# Substitutions in a nanobody aimed at an Lrp/AsnC regulator

The starting design is a nanobody modelled against an Lrp/AsnC family transcriptional regulator from Chloroflexota, possibly a single domain of it. Every structure and outcome here comes from computer prediction, not measurement.

Target: MINAYLLIDAEPARLQDLVEELADMKLDHTVVKSVHAVAGQFNLIAYVEAPSVPELGECVTQGIAEAVGIRRIETNIVIW

Starting nanobody: QVQLVETGGGLVQAGGSLRLSCAASGNIFGISEMGWYRQAPGKQRELVAAINSRGSTAYADSVQGRFTISRDNAKNAVYLQMNSLTPEDTAVYFCNAAELVVGGSIDAPDYWGQGTQVTVSS

Here is the predicted structure of the unmutated complex.
Amino acid sequence: MINAYLLIDAEPARLQDLVEELADMKLDHTVVKSVHAVAGQFNLIAYVEAPSVPELGECVTQGIAEAVGIRRIETNIVIW
Amino acid sequence: QVQLVETGGGLVQAGGSLRLSCAASGNIFGISEMGWYRQAPGKQRELVAAINSRGSTAYADSVQGRFTISRDNAKNAVYLQMNSLTPEDTAVYFCNAAELVVGGSIDAPDYWGQGTQVTVSS
């Protein structure tokens, strides 16, 4: 299993809804373990788990990125 | 570069309707979401409605049920149907188009129209 932090810049008016939408997102092979609104250059952080790098990419491009208000996603894969 | 051309603003009586249009032209292939923001005198600009390239929508609570955003995929254009207008809807309405950046780039450009005035008289 691969763990990753998704650092997200999203439309501020959408943050409360996005925390709930992303946390409740139903993906076949990927688990969204936590989502928090944060202060800083990014305003959402999601912690996700996927079986492989391709499946992580699918979560990002076909799951997270489909929510309205998502502007930027940086993926930081946990290596230790 | 992306150019946004807005039409449809004007003066309308309370309870009335207006339809705003925004068409994007230029290098539009990176655009993932379009929408409308508004700014009333003395207030911060606020999101009104947005629609992404897959048709998913979001609305501000204050307009939910009264406003409808839609898109024409062939023209890369969006429309805002505004019904049951009240004086509180009076503002300059701005079209926005945004790119989505995935995979580590930090500069996600967005583009703004010049704005169109909507005035709702009591």

Numbering runs sequentially along each chain rather than following an antibody scheme.

The binder's CDR3 lies along a target strand, where V101 and G103 make backbone hydrogen bonds with the target's R71 and I73. In CDR1, E33 forms a salt bridge with the target's R71. In CDR2, N52 hydrogen-bonds to the backbone of the target's E66, R54 pairs with its charge, and A58 rests against the target's R14 and V68. Framework residues Y37 and L47 meet the target around E11.

Each candidate is built from the running best and compared with it.

## S56->R

Q: Would the S56->R variant outcompete the running best for the target?

A: Yes, plausibly it would, and it becomes the running best. In CDR2, serine only grazes the target's E66 and V68, whereas the long, positive arginine lies against E66 and forms a salt bridge. That fuller contact may help, although CDR3 also shifts: D107 pairs with the target's R72, A108 meets R71, and I106 eases away from R72.

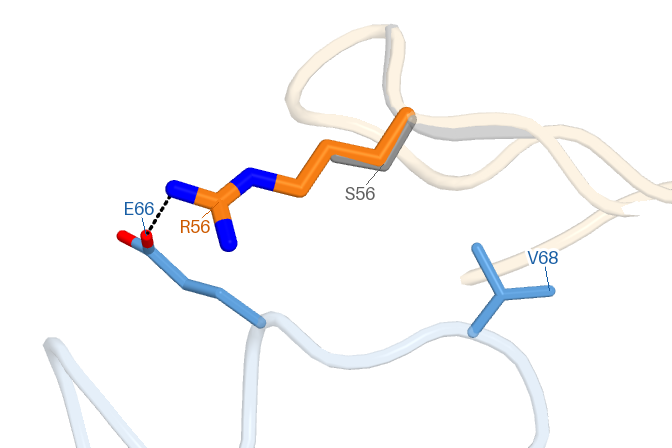
S56->R near the target's E66 and V68, with the old side chain gray, the new one orange and target residues blue. Dashes in these pictures mark polar contacts in a single prediction; the text goes by what most predictions agree on, which may be fewer bonds.

## A50->Y, N52->V and S105->E

Q: In the computational model, do A50->Y, N52->V and S105->E tighten or loosen the complex?

A: They loosen it severely and are dropped. Beforehand, the binder's A50 and S105 skim the target's V68 and R72 respectively, while N52 bonds to the E66 backbone. Afterwards, the model cannot place the binder reliably. Valine's side chain cannot make that bond and tyrosine may crowd V68, but no single substitution can be blamed.

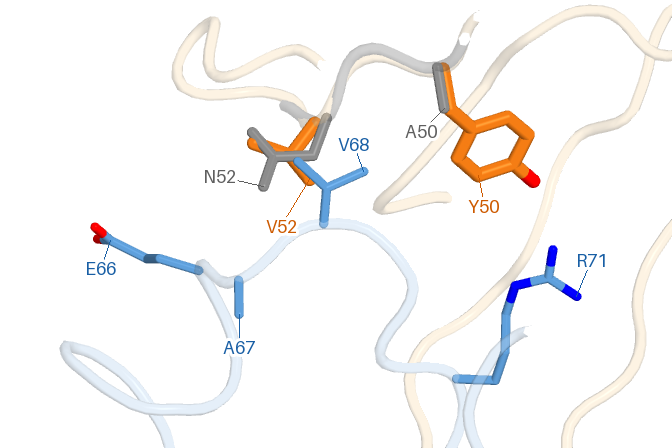
N52->V and A50->Y beside the target's E66, A67, V68 and R71.

## A58->E, E99->I and D107->L

Q: Would A58->E, E99->I and D107->L hurt the binder's grip?

A: Yes, predicted binding weakens sharply, so they are discarded. No dependable binding arrangement emerges, leaving only the old contacts as clues. Glutamate adds bulk where alanine fits against the target's R14 and V68. Isoleucine removes a negative charge near the target's R71, and leucine cannot keep the salt bridge to R72. Any of these could contribute.

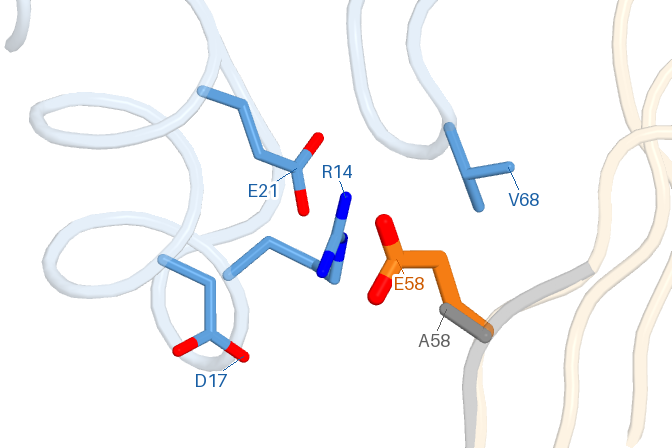
A58->E laid onto the earlier design's pose, with the target's R14, D17, E21 and V68.

## R56->I and G103->N

Q: Would the variant with R56->I and G103->N outcompete the running best?

A: Plausibly not; they look evenly matched, and the running best stays. Isoleucine trades the salt bridge with the target's E66 for nonpolar contact with V68. Asparagine keeps the backbone bond to the target's I73 and adds hydrogen bonds to T75, while the binder's G104 gains one to R72. A loss and a gain may cancel, or both substitutions may be neutral.

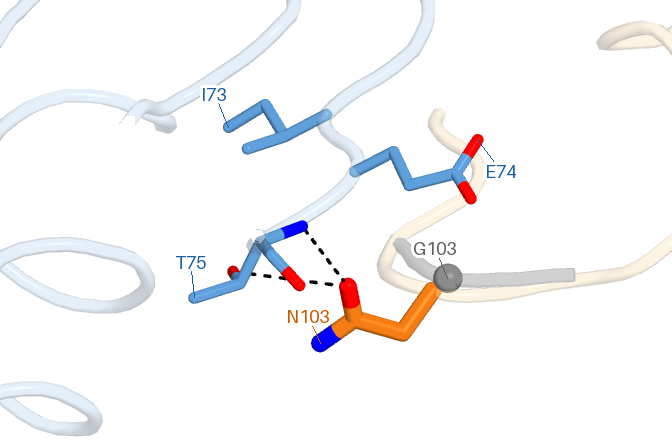
G103->N beside the target's I73, E74 and T75.

## I106->G

Q: In the model, does I106->G tighten or loosen the complex?

A: It tightens the complex and is carried forward. The contacts do not explain why: both residues only brush the target's R72, and the binder's D107 loses its salt bridge to that arginine. Glycine's flexibility might let CDR3 settle more comfortably.

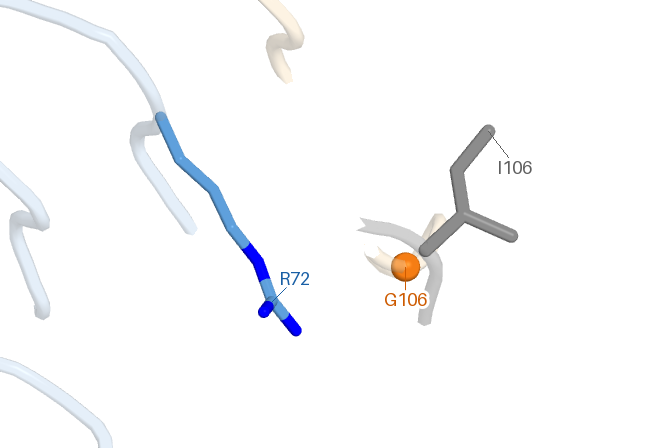
I106->G next to the target's R72.

## R54->K and S105->Y

Q: Would R54->K and S105->Y hurt the binder's grip?

A: No, predicted binding holds steady, and neither is adopted here. Lysine preserves arginine's positive charge, close contact and salt bridge with the target's E66. Tyrosine, despite its size, touches the target's R72 as lightly as serine does.

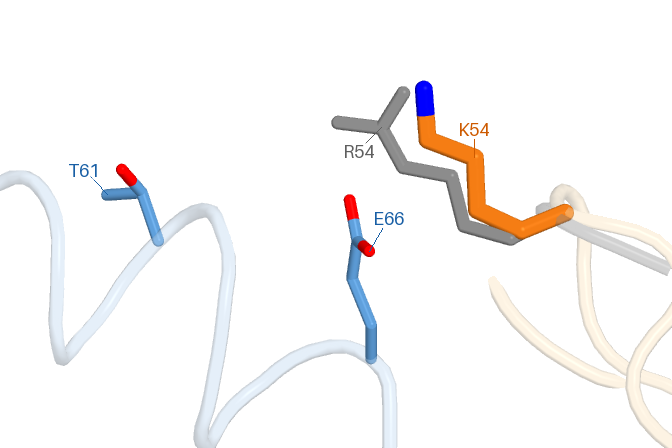
R54->K with the target's T61 and E66.

## G103->I

Q: Would the G103->I variant outcompete the running best?

A: No, plausibly it would lose, so glycine stays. Glycine makes a backbone hydrogen bond with the target's I73, but isoleucine keeps no lasting contact. Asparagine retained that bond earlier, so having a side chain is not itself the problem. Isoleucine branches close to the backbone and may disfavor the shape this loop needs.

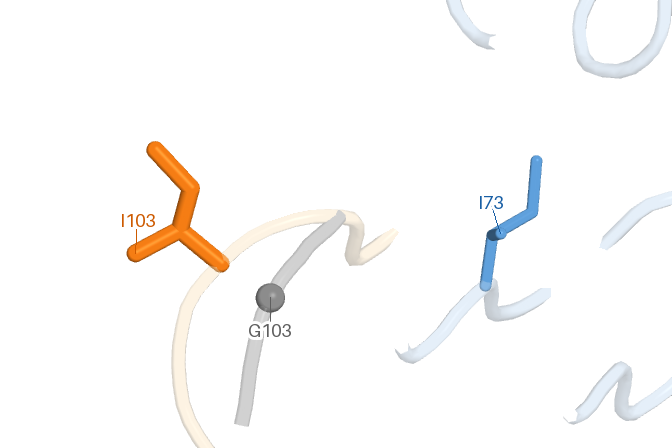
G103->I near the target's I73.

## R56->N

Q: In the model, does R56->N tighten or loosen the complex?

A: Neither; the modelled complex is about as tight, and arginine stays. Asparagine gives up the salt bridge with the target's E66 but hydrogen-bonds to its backbone instead. Position 56 seems to accept more than one way of engaging this patch.

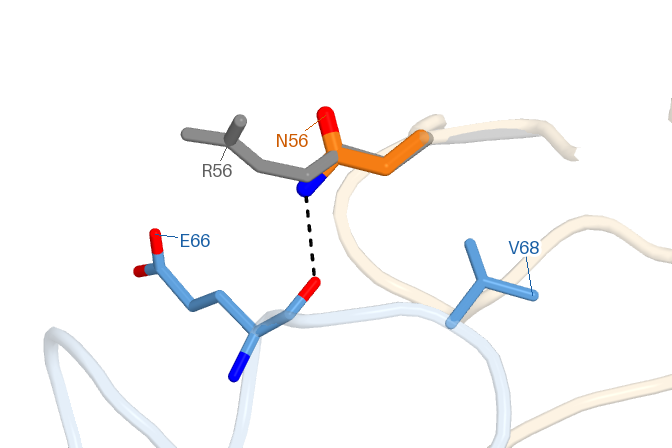
R56->N beside the target's E66 and V68.

## V102->I and G103->D

Q: Would V102->I and G103->D hurt the binder's grip?

A: No, they are predicted to improve it, and both join the running best. Valine hardly reaches the target's V60 and I73, while the larger isoleucine settles against V60 on a helix. Aspartate keeps the backbone bond to I73 and nestles against the target's T75, hydrogen-bonding to its side chain and backbone. The binder's D107 also regains its salt bridge with R72. Both new residues plausibly suit their neighbors, but the credit cannot be divided.

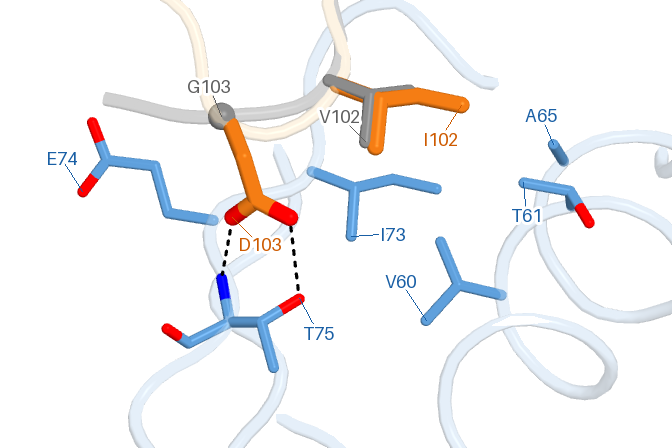
G103->D and V102->I among the target's V60, T61, A65, I73, E74 and T75.

## R54->K

Q: Would R54->K on its own outcompete the running best?

A: Plausibly not; the two look level, so arginine remains. Either residue lies against the target's E66 and forms a salt bridge, and the binder's R56 now leans on E66 too. The two positive side chains appear interchangeable at position 54.

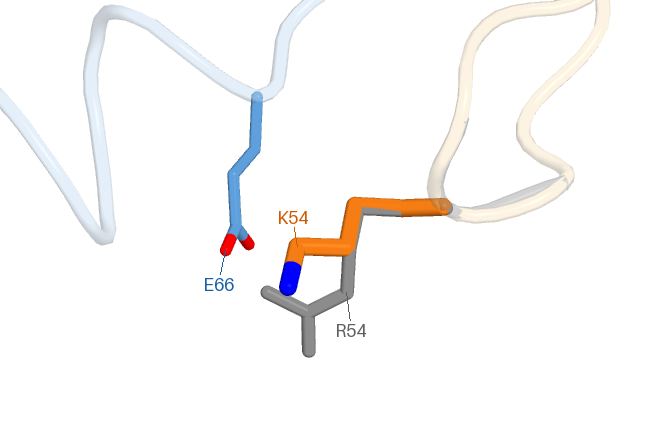
R54->K facing the target's E66.

## S53->T

Q: In the model, does S53->T tighten or loosen the complex?

A: Neither; the prediction is essentially unchanged, and serine stays. This CDR2 position has no persistent contact with the target in either form, so threonine's extra methyl group presumably has nothing to engage.

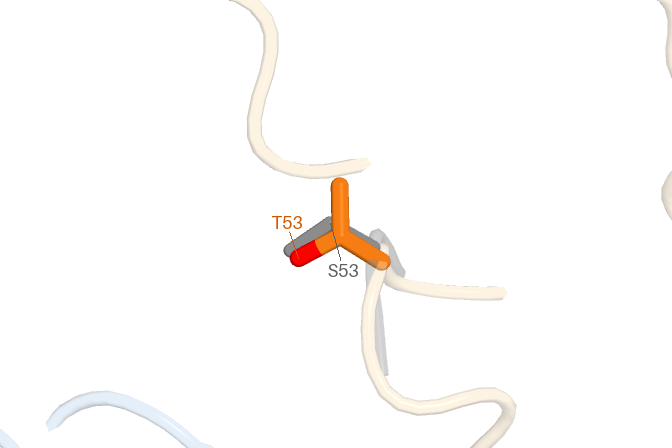
S53->T, with no target residue close enough to be drawn.

## R56->K, A58->W and A108->W

Q: Would R56->K, A58->W and A108->W hurt the binder's grip?

A: Yes, predicted binding becomes much weaker, and all are dropped. Lysine loses the salt bridge to the target's E66. W58 still meets the target's R14 and V68, while W108 contacts R72 where alanine met R71. The binder's D107 loses its salt bridge, and D103 sits near the target's like-charged E74. Two bulky rings may distort the fit, though their effects are not isolated.

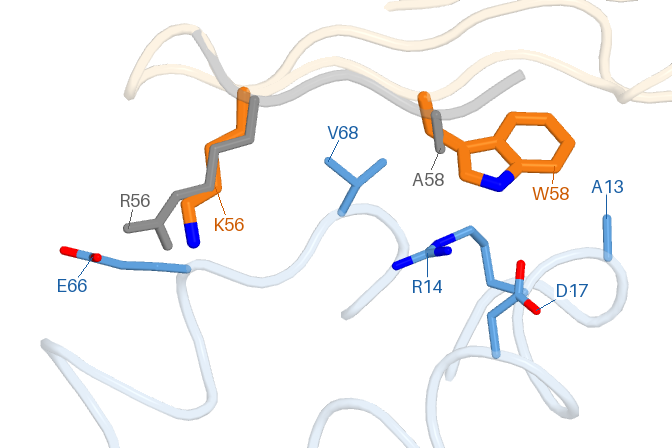
A58->W and R56->K with the target's A13, R14, D17, E66 and V68.

## N52->D

Q: Would the N52->D variant outcompete the running best?

A: No, plausibly it would lose by a wide margin, so asparagine stays. Its hydrogen bond to the backbone of the target's E66 disappears, leaving aspartate only glancing contact with E66 and V68. The two side chains are similar in shape, but aspartate cannot donate a hydrogen bond and brings negative charge toward a glutamate. Both differences probably count.

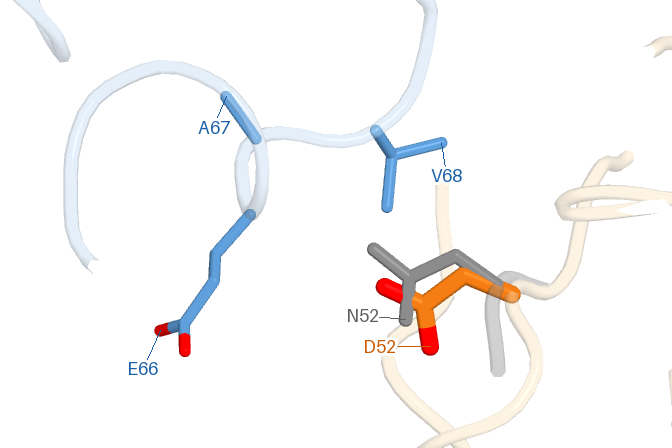
N52->D beside the target's E66, A67 and V68.

## A58->Q

Q: In the model, does A58->Q tighten or loosen the complex?

A: It loosens the complex and is set aside. Glutamine keeps alanine's contacts with the target's R14 and V68 and even adds a hydrogen bond to R14, so the contacts alone do not explain the loss. Candidates carrying glutamate or tryptophan here also fared worse, which suggests limited room.

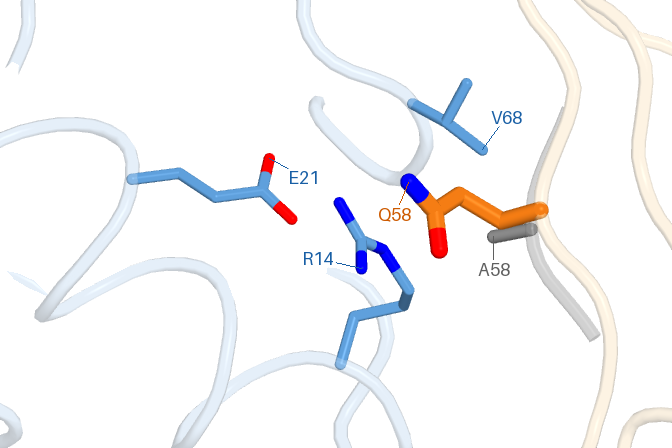
A58->Q with the target's R14, E21 and V68.

## S32->N, R54->K and S105->P

Q: Would S32->N, R54->K and S105->P hurt the binder's grip?

A: No, the model expects them to improve it, and all are kept. In CDR1, asparagine just reaches the target's I70, where serine had no stable contact. Lysine maintains the salt bridge to E66, and position 105 stays clear of the target before and after. The binder's R56 lies closer against the target's E66, while L100 leaves A65.

These small shifts do not clearly explain the gain. R54->K was neutral alone, which points to the other two or to the combination. Proline might stiffen CDR3 in a useful shape.

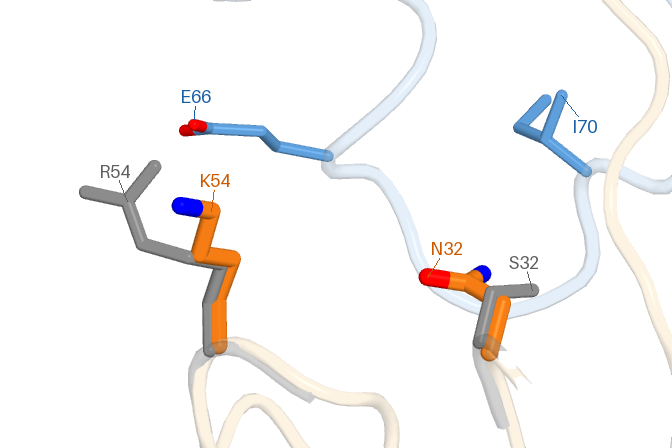
R54->K and S32->N with the target's E66 and I70.

## D103->R

Q: Would the D103->R variant outcompete the running best?

A: No, plausibly it would fall far behind, so aspartate stays. Arginine loses the backbone bond to the target's I73 and every contact with T75, and the binder's D107 lets go of R72. The binder's L100 and V101 gain contacts with A65 and R72, apparently without compensating. Like isoleucine, arginine seems to fit poorly where glycine and short polar residues hold the strand.

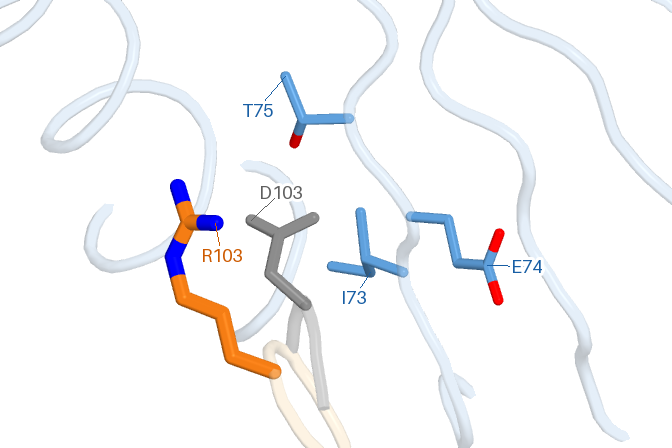
D103->R beside the target's I73, E74 and T75.

## The overall best design

The best design carries S32->N, R54->K, S56->R, V102->I, G103->D, S105->P and I106->G. It is predicted to bind far better than the start, with a confidently modelled interface.

Final nanobody: QVQLVETGGGLVQAGGSLRLSCAASGNIFGINEMGWYRQAPGKQRELVAAINSKGRTAYADSVQGRFTISRDNAKNAVYLQMNSLTPEDTAVYFCNAAELVIDGPGDAPDYWGQGTQVTVSS

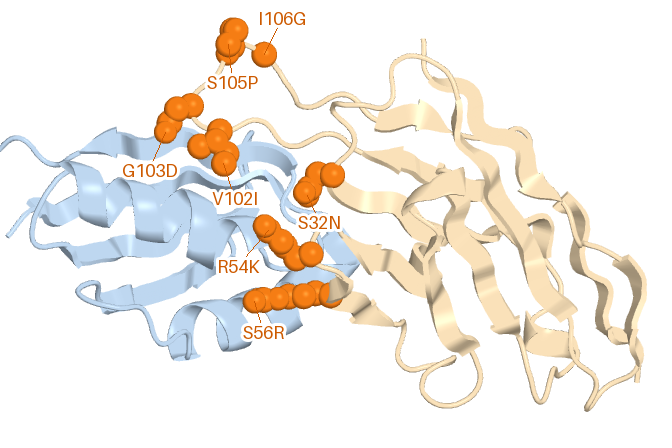
The final complex, with the target pale blue, the binder pale orange and side chains that differ from the start as orange spheres.

## What this target wants

The predictions favor a CDR3 that pairs with the target's R71 to I73 strand through the backbones of binder positions 101 and 103. A short polar residue at 103 also reaches the target's T75, and aspartate is favored together with isoleucine at 102, which meets V60 and T61. Glycine is preferred over isoleucine at 106.

Around the target's E66, the model favors a hydrogen-bond donor at binder position 52, as asparagine provides. Arginine and lysine serve equally at 54, and arginine or asparagine suits 56. The binder's acidic E33 and D107 pair with the target's R71 and R72. Y37, L47, A98 and L100 also line the interface, though they and E33 were never varied.

The predictions argue against aspartate at 52, isoleucine or arginine at 103, and enlarging the alanine at 58, even when that adds a hydrogen bond.